Designing a minibinder for a Bacillaceae DUF1033 family protein

Target sequence: MILYQMKNLVQFIRRIRRCIFMASYSVIRMSGEAEPWWFFSDWEKDITEKMEFTNEKEAFEQFLALVRELSGEYKNRKQKKNTVAFWDEGEKVFCESCDDDLQIYHGLILMDGKDLKVFTNEEKQELQTVMENVVPR

Starting binder: QSEEERQAYKEAFENEKVKNKRILEAIKEEQGGKEVSEEVKDEHEEKMMKEYKKIRKIIRKIFKQQ

Folding the sequences together gives this model.
Amino acid sequence: MILYQMKNLVQFIRRIRRCIFMASYSVIRMSGEAEPWWFFSDWEKDITEKMEFTNEKEAFEQFLALVRELSGEYKNRKQKKNTVAFWDEGEKVFCESCDDDLQIYHGLILMDGKDLKVFTNEEKQELQTVMENVVPR
Amino acid sequence: QSEEERQAYKEAFENEKVKNKRILEAIKEEQGGKEVSEEVKDEHEEKMMKEYKKIRKIIRKIFKQQ
């Protein structure tokens, strides 16, 4: 009896903790000298906008809307590890210590809590369609 | 981490990016100006990141010995 009630309490606590951590999805925009898929320890300093959602479908729809928007703004794009980078070759910054130019990237990331969201096959297809079909204006 | 440590990481990454860019430019020149394939670009990007991770570890040790 006591052991049975302790098991139920542990499962209840685990469920509450899971809900608290897993209630948030984030759509993140970033800009800087690094593509979004590297996740260096200071990567958050390049964040330009962060939108939070409790609903996974709404978060994915907003992420996809931004992919569509940036696909219309920038000539180049590349996806890795469920993140997307956009750039124009003329948008560069001079690195004095390197004596050369660095490419500026504009990144989009969709987070599920602290981890990259894992896309379903349907979501992967939707993303691929936007990436392939929306052209710069 | 201190601002000095953060700046050291940033500078190290920027230098590795420039080295990688120059390697790709040299490969293109060797190919008679033909564009480097995406596969080769991805391969060298992975090599660059492996080198940066080694350098980052060295920088971290230096600041911890500080």

Nothing here has been tested in a laboratory: every structure and every change in binding is a computed prediction.

1. Binder Glu14, in helix 1, packs against target Cys95 and Leu102 and lies near the acidic Glu33. Does predicted binding rise after E14K? Result: Yes, it rises, and this variant becomes the running best. Lys14 keeps the packing and forms a salt bridge with target Glu33, so turning repulsion into attraction probably explains the gain. Binder Lys10 also pairs with target Asp42, and binder Glu11 hydrogen-bonds to target Ser97.

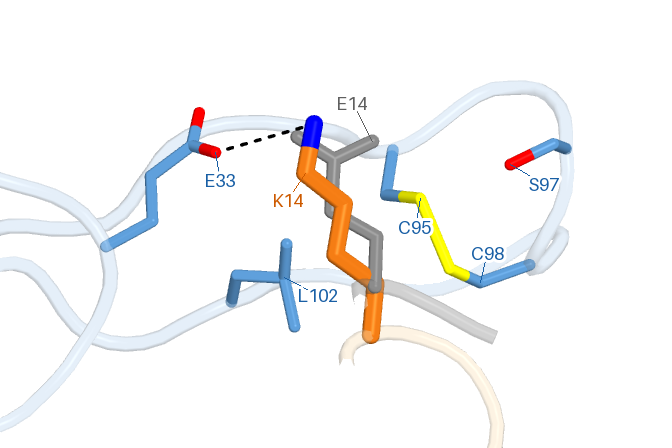
E14K near target Glu33, Cys95 and Leu102, with the old side chain gray, the new one orange and target residues blue. These views use one predicted model apiece and draw its polar contacts as dashes; the text counts only contacts that most of the models share.

2. Binder Arg22, in helix 1, bonds to the backbone of target Asp99 and pairs with Asp100. Binder Glu45, in helix 2, touches target Trp37 and Trp38, pairs with Lys78 and Lys80, and sits near Glu35. Suppose R22A and E45F are introduced: what happens to predicted binding? Result: It weakens greatly, and both are discarded. The model cannot place this variant reliably. Losing salt bridges on both helices is a plausible cause, though neither mutation is tested alone.

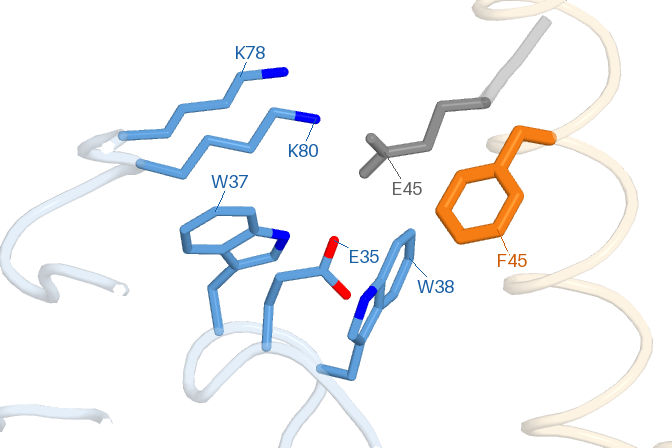
E45F with target Trp37, Trp38, Lys78 and Lys80.

3. Binder Lys17, in helix 1, pairs with target Glu35, and binder Glu45 with target Lys78 and Lys80. Is the computed effect of K17N and E45V on affinity positive, negative or null? Result: Strongly negative, so the running best stands. Again no trustworthy binding arrangement emerges, perhaps because neither neutral replacement can form a salt bridge.

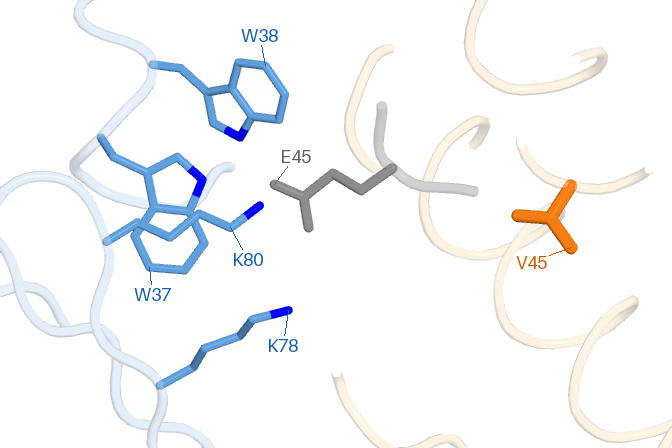
E45V overlaid on the earlier design's pose, near target Trp37, Trp38, Lys78 and Lys80.

4. Binder Glu3 grazes target Lys45, Lys17 pairs with target Glu35, Val18 rests on target Cys98 and Asp100, and Glu38 pairs with target Lys78. With E3D, K17Y, V18I and E38D, is the modelled complex more or less stable? Result: Less stable, and none is kept. Tyr17 hydrogen-bonds to target Glu35 and packs on Ala34 and Trp38, while Ile18 also reaches target Leu102. However, neither new aspartate holds a contact, binder Lys21 leaves target Asp100 and Asp101, and binder Asp42 leaves target Lys78. The lost charge pairs may outweigh the added packing.

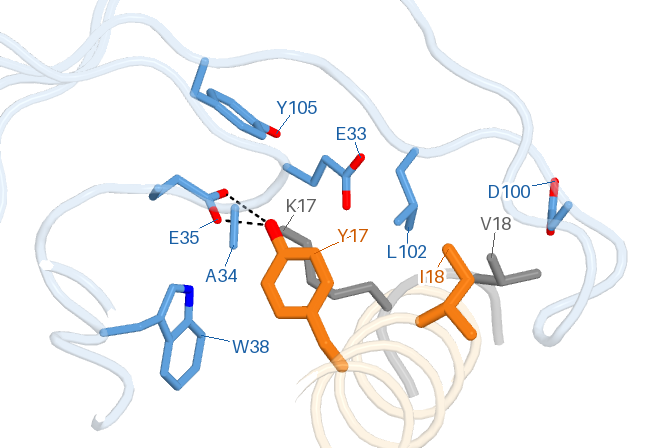
K17Y and V18I with target Ala34, Glu35, Trp38, Asp100 and Leu102.

5. Binder Gln1, at the chain's tip, brushes target Ser41, and binder Gln7 has no lasting contact. Does predicted binding rise after Q1E and Q7E? Result: No, it stays about level, and the running best is unchanged. The glutamates engage the target no more than the glutamines did, which probably makes their charge unimportant.

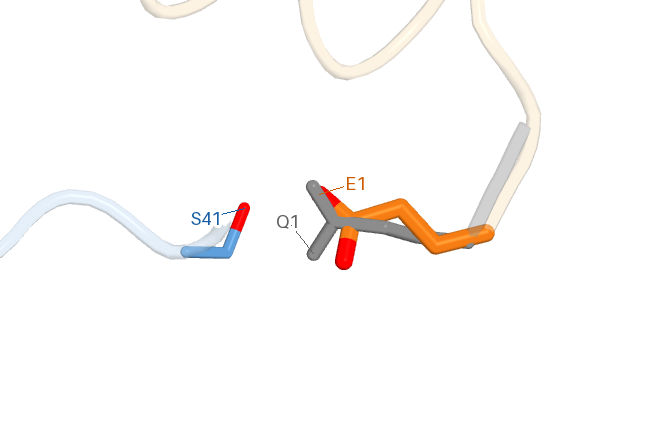
Q1E beside target Ser41.

6. In helix 1, binder Lys10 pairs with target Asp42, and binder Asn15 only skims target Ser97 and Cys98. What would K10R and N15H do to predicted binding? Result: It improves greatly, giving a new running best. Arg10 pairs with target Asp42 and Asp46, bonds to the Asp42 backbone and packs on Phe40. His15 hydrogen-bonds to target Ser97 and packs against it and Cys98. Both may contribute, and the gain comes even though binder Lys14 loses its bridge to target Glu33.

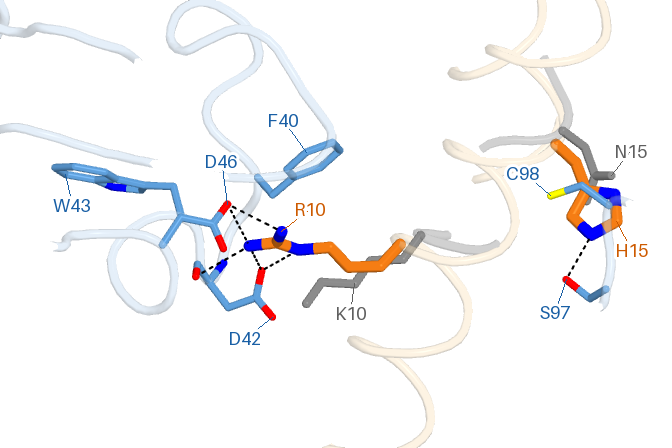
K10R and N15H with target Phe40, Asp42, Asp46, Ser97 and Cys98.

7. Binder Arg60, late in helix 2, makes no stable contact with the target. Is the computed effect of R60S on affinity positive, negative or null? Result: Essentially null, and it is not adopted. Serine makes no contact either, so the position probably lies too far away to matter.

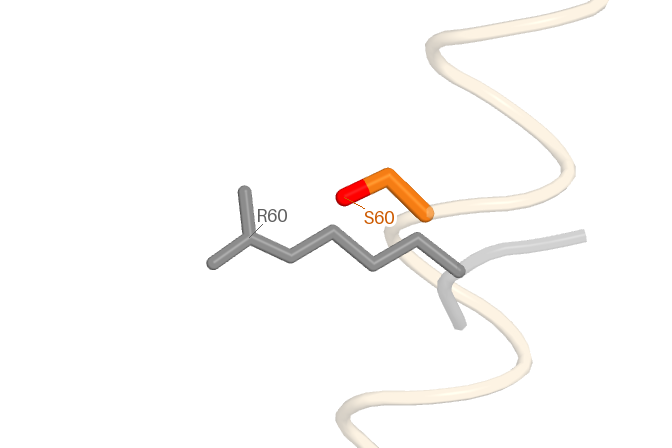
R60S, with no target residue near enough to draw.

8. Binder Arg10 engages target Phe40, Asp42 and Asp46. If R10K goes in, is the modelled complex more or less stable? Result: Less stable, so arginine stays. Lys10 retains only the salt bridge to target Asp42. This single mutation shows that positive charge is not the whole story: arginine's broad, flat guanidinium group can probably serve several partners where lysine's amine serves one.

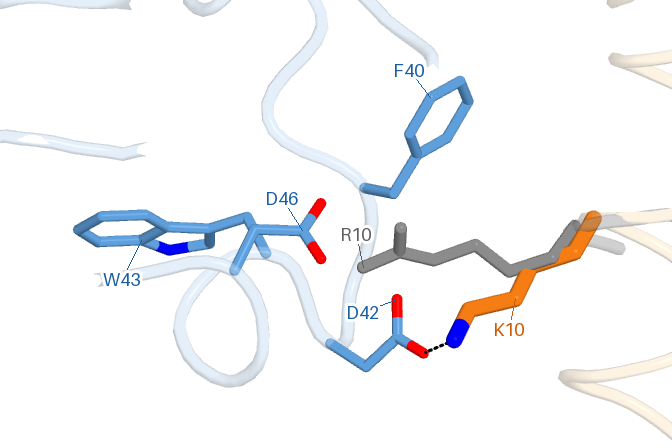
R10K with target Phe40, Asp42 and Asp46.

9. Binder Arg6, in helix 1, leans on target Asp42, while binder His44, in helix 2, has no regular partner. Does predicted binding rise after R6Q and H44A? Result: Yes, and both enter the running best. Gln6 keeps the packing and adds a hydrogen bond to target Ser41. That bond may be the reason, but Ala44, although it makes no contact, could help by favoring a helix.

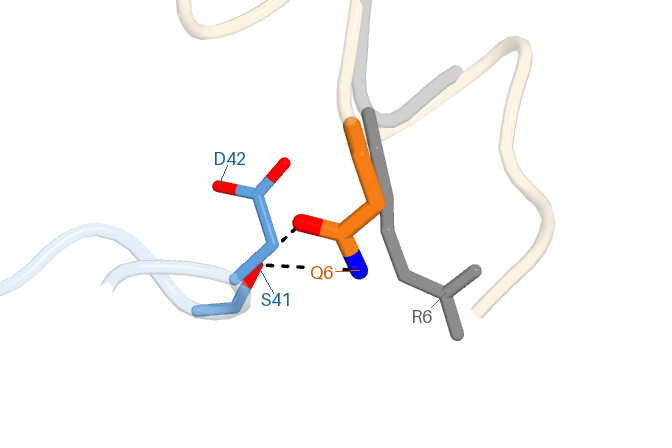
R6Q beside target Ser41 and Asp42.

10. Binder Arg10 contacts target Phe40, Asp42 and Asp46, and binder His15 contacts target Ser97 and Cys98. Suppose R10W and H15L are introduced: how does predicted binding respond? Result: It falls sharply, and both are dropped. Trp10 packs on target Glu33, Ala34 and Phe40 but cannot form salt bridges. Leu15 touches only target Cys98, losing the hydrogen bond to Ser97. Hydrophobic bulk seems a poor substitute for these polar contacts.

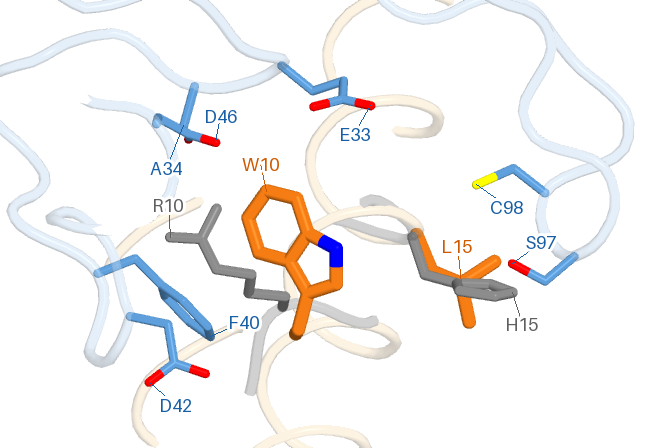
R10W and H15L with target Phe40, Asp42, Asp46, Ser97 and Cys98.

11. Binder Met48, in helix 2, lies against target Trp38. Is the computed effect of M48W on affinity positive, negative or null? Result: Negative, so methionine remains. Trp48 still packs there, but nearby binder Glu45 loses its contacts with target Trp37 and Trp38, while gaining a bridge to Lys78. The large, rigid ring may disturb its neighbor's fit.

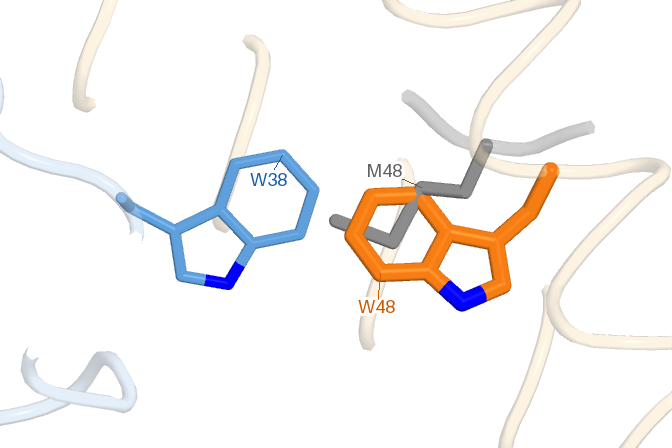
M48W beside target Trp38.

12. Binder Tyr9 grazes target Ser41, binder Phe13 packs on target Ala34, Trp38 and Phe40, and binder Glu16 and Lys53 lack steady partners. With Y9N, F13Y, E16L and K53E, is the modelled complex more or less stable? Result: More stable, and all four join the running best. Tyr13 preserves the ring's packing, extends it to target Glu33 and hydrogen-bonds to that residue's backbone. Binder Lys17 now also lies against target Leu102 and Tyr105. The other new residues make no lasting contact, so the added hydroxyl is a likely contributor, though it is not tested alone.

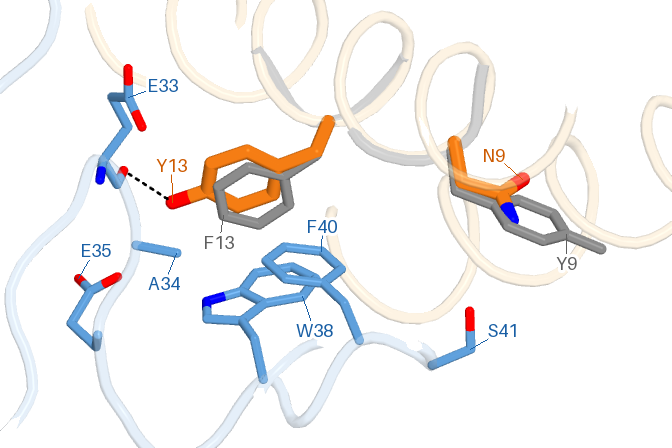
F13Y and Y9N with target Glu33, Ala34, Trp38, Phe40 and Ser41.

13. Binder Lys17 pairs with target Glu35 and packs on Leu102 and Tyr105, while binder Met49, in helix 2, rests on target Trp38. Does predicted binding rise after K17R and M49D? Result: No, it falls, and neither is retained. Arg17 keeps the salt bridge but loses target Tyr105, and Asp49 hardly reaches target Trp38. A short, charged side chain probably suits that aromatic surface poorly, though either mutation could be responsible.

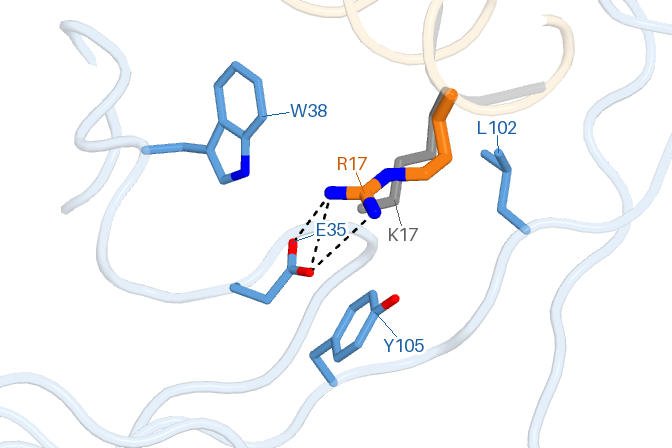
K17R with target Glu35, Leu102 and Tyr105.

14. Binder Lys21, in helix 1, pairs with target Asp100 and bonds to the Asp101 backbone. Binder Glu45 engages target Trp37 and Lys80. What would K21E and E45T do to predicted binding? Result: It weakens greatly, leaving the running best in place. Glu21 holds no contact, plausibly repelled by the target's aspartates. Thr45 merely packs on target Trp38, so both positions lose their salt bridges.

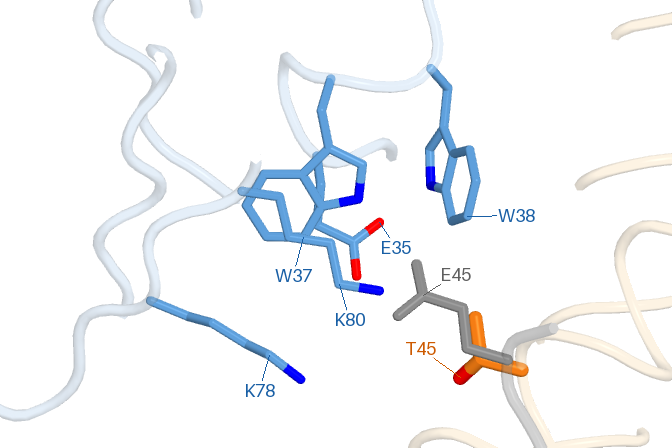
E45T with target Trp37, Trp38 and Lys80.

15. Binder Lys50 and Lys61, both in helix 2, have no persistent target contacts. Is the computed effect of K50E and K61E on affinity positive, negative or null? Result: Roughly null, and they are not carried forward. The glutamates find no partners either, suggesting that charge at these sites matters little.

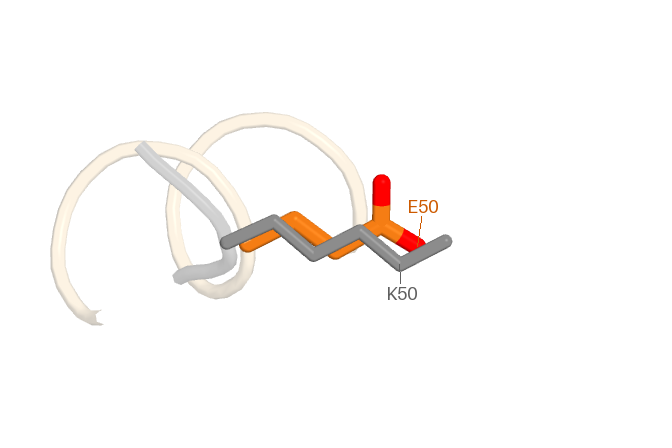
K50E, with no target residue within drawing range.

16. Binder Arg10 contacts target Phe40, Asp42 and Asp46, and binder Glu45 contacts target Trp37 and Lys80. If R10Y and E45I go in, is the modelled complex more or less stable? Result: Far less stable, and both are set aside. The binder shifts on the target: Tyr10 hydrogen-bonds to target Glu33 and touches target Lys45, while Ile45 packs on target Trp38. The lost salt bridges probably helped hold both helices in position.

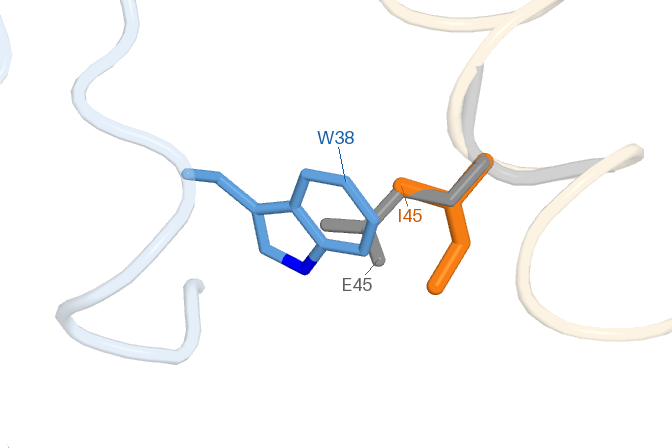
E45I beside target Trp38, with the old binder overlaid on the new pose.

17. Binder Tyr13 contacts target Glu33, Ala34, Trp38 and Phe40, and binder Met48 packs on target Trp38. Does predicted binding rise after Y13I and M48V? Result: No, it drops steeply, and neither is kept. Val48 still touches target Trp38, but Ile13 retains only target Phe40. Losing the ring and its hydrogen bond is a likely cause, although valine may share the blame.

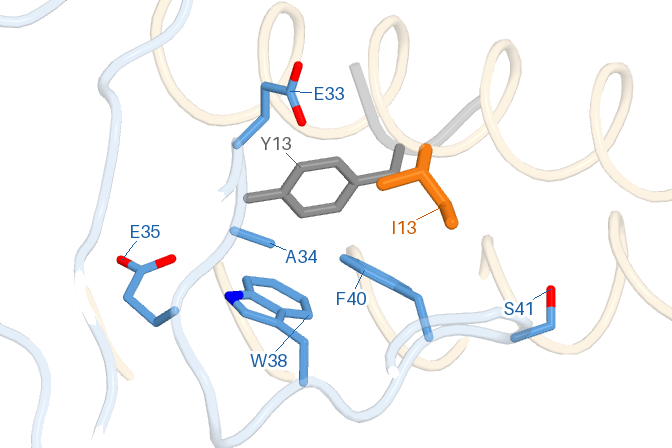
Y13I with target Glu33, Ala34, Trp38 and Phe40.

The best design overall is variant 12, which is predicted to bind far better than the start and has a confidently modelled interface. It carries R6Q, Y9N, K10R, F13Y, E14K, N15H, E16L, H44A and K53E.

Final binder: QSEEEQQANREAYKHLKVKNKRILEAIKEEQGGKEVSEEVKDEAEEKMMKEYEKIRKIIRKIFKQQ

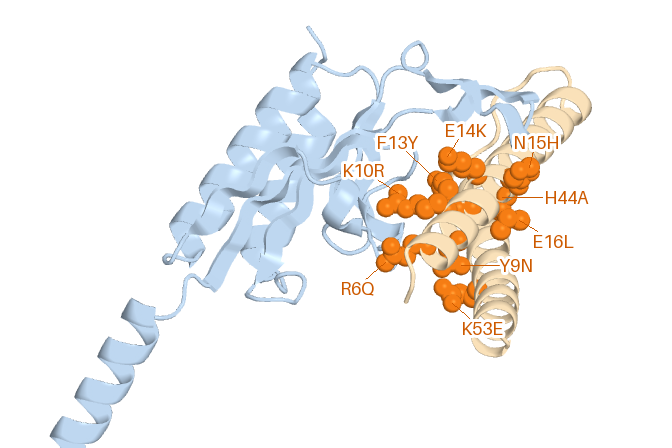
The final complex, with the target pale blue, the binder pale orange and side chains that differ from the start as orange spheres.

The predictions favor a helix 1 that presents positive charges to the target's acidic residues: Arg10 for Asp42 and Asp46, Lys17 for Glu35, and Lys21 and Arg22 for Asp100. Single mutations support arginine over lysine at binder position 10 and lysine over glutamate at 14, near target Glu33. The other preferences rest mostly on combined mutations and contacts. They point to Tyr13 against target Trp38 and Phe40, with polar Gln6 and His15 reaching target Ser41 and Ser97.

On helix 2, the predictions favor acidic Glu38, Asp42 and Glu45 facing target Lys78 and Lys80, and Met48, Met49 and Tyr52 covering target Trp38. Every variant that replaces binder Glu45 fares far worse, though each carries a second mutation. The models argue against trading salt bridges for hydrophobic bulk, placing acids at binder positions 21 or 49, removing the ring at 13, or putting tryptophan at 48. The mutations tried at binder positions 1, 7, 50, 60 and 61 make little predicted difference.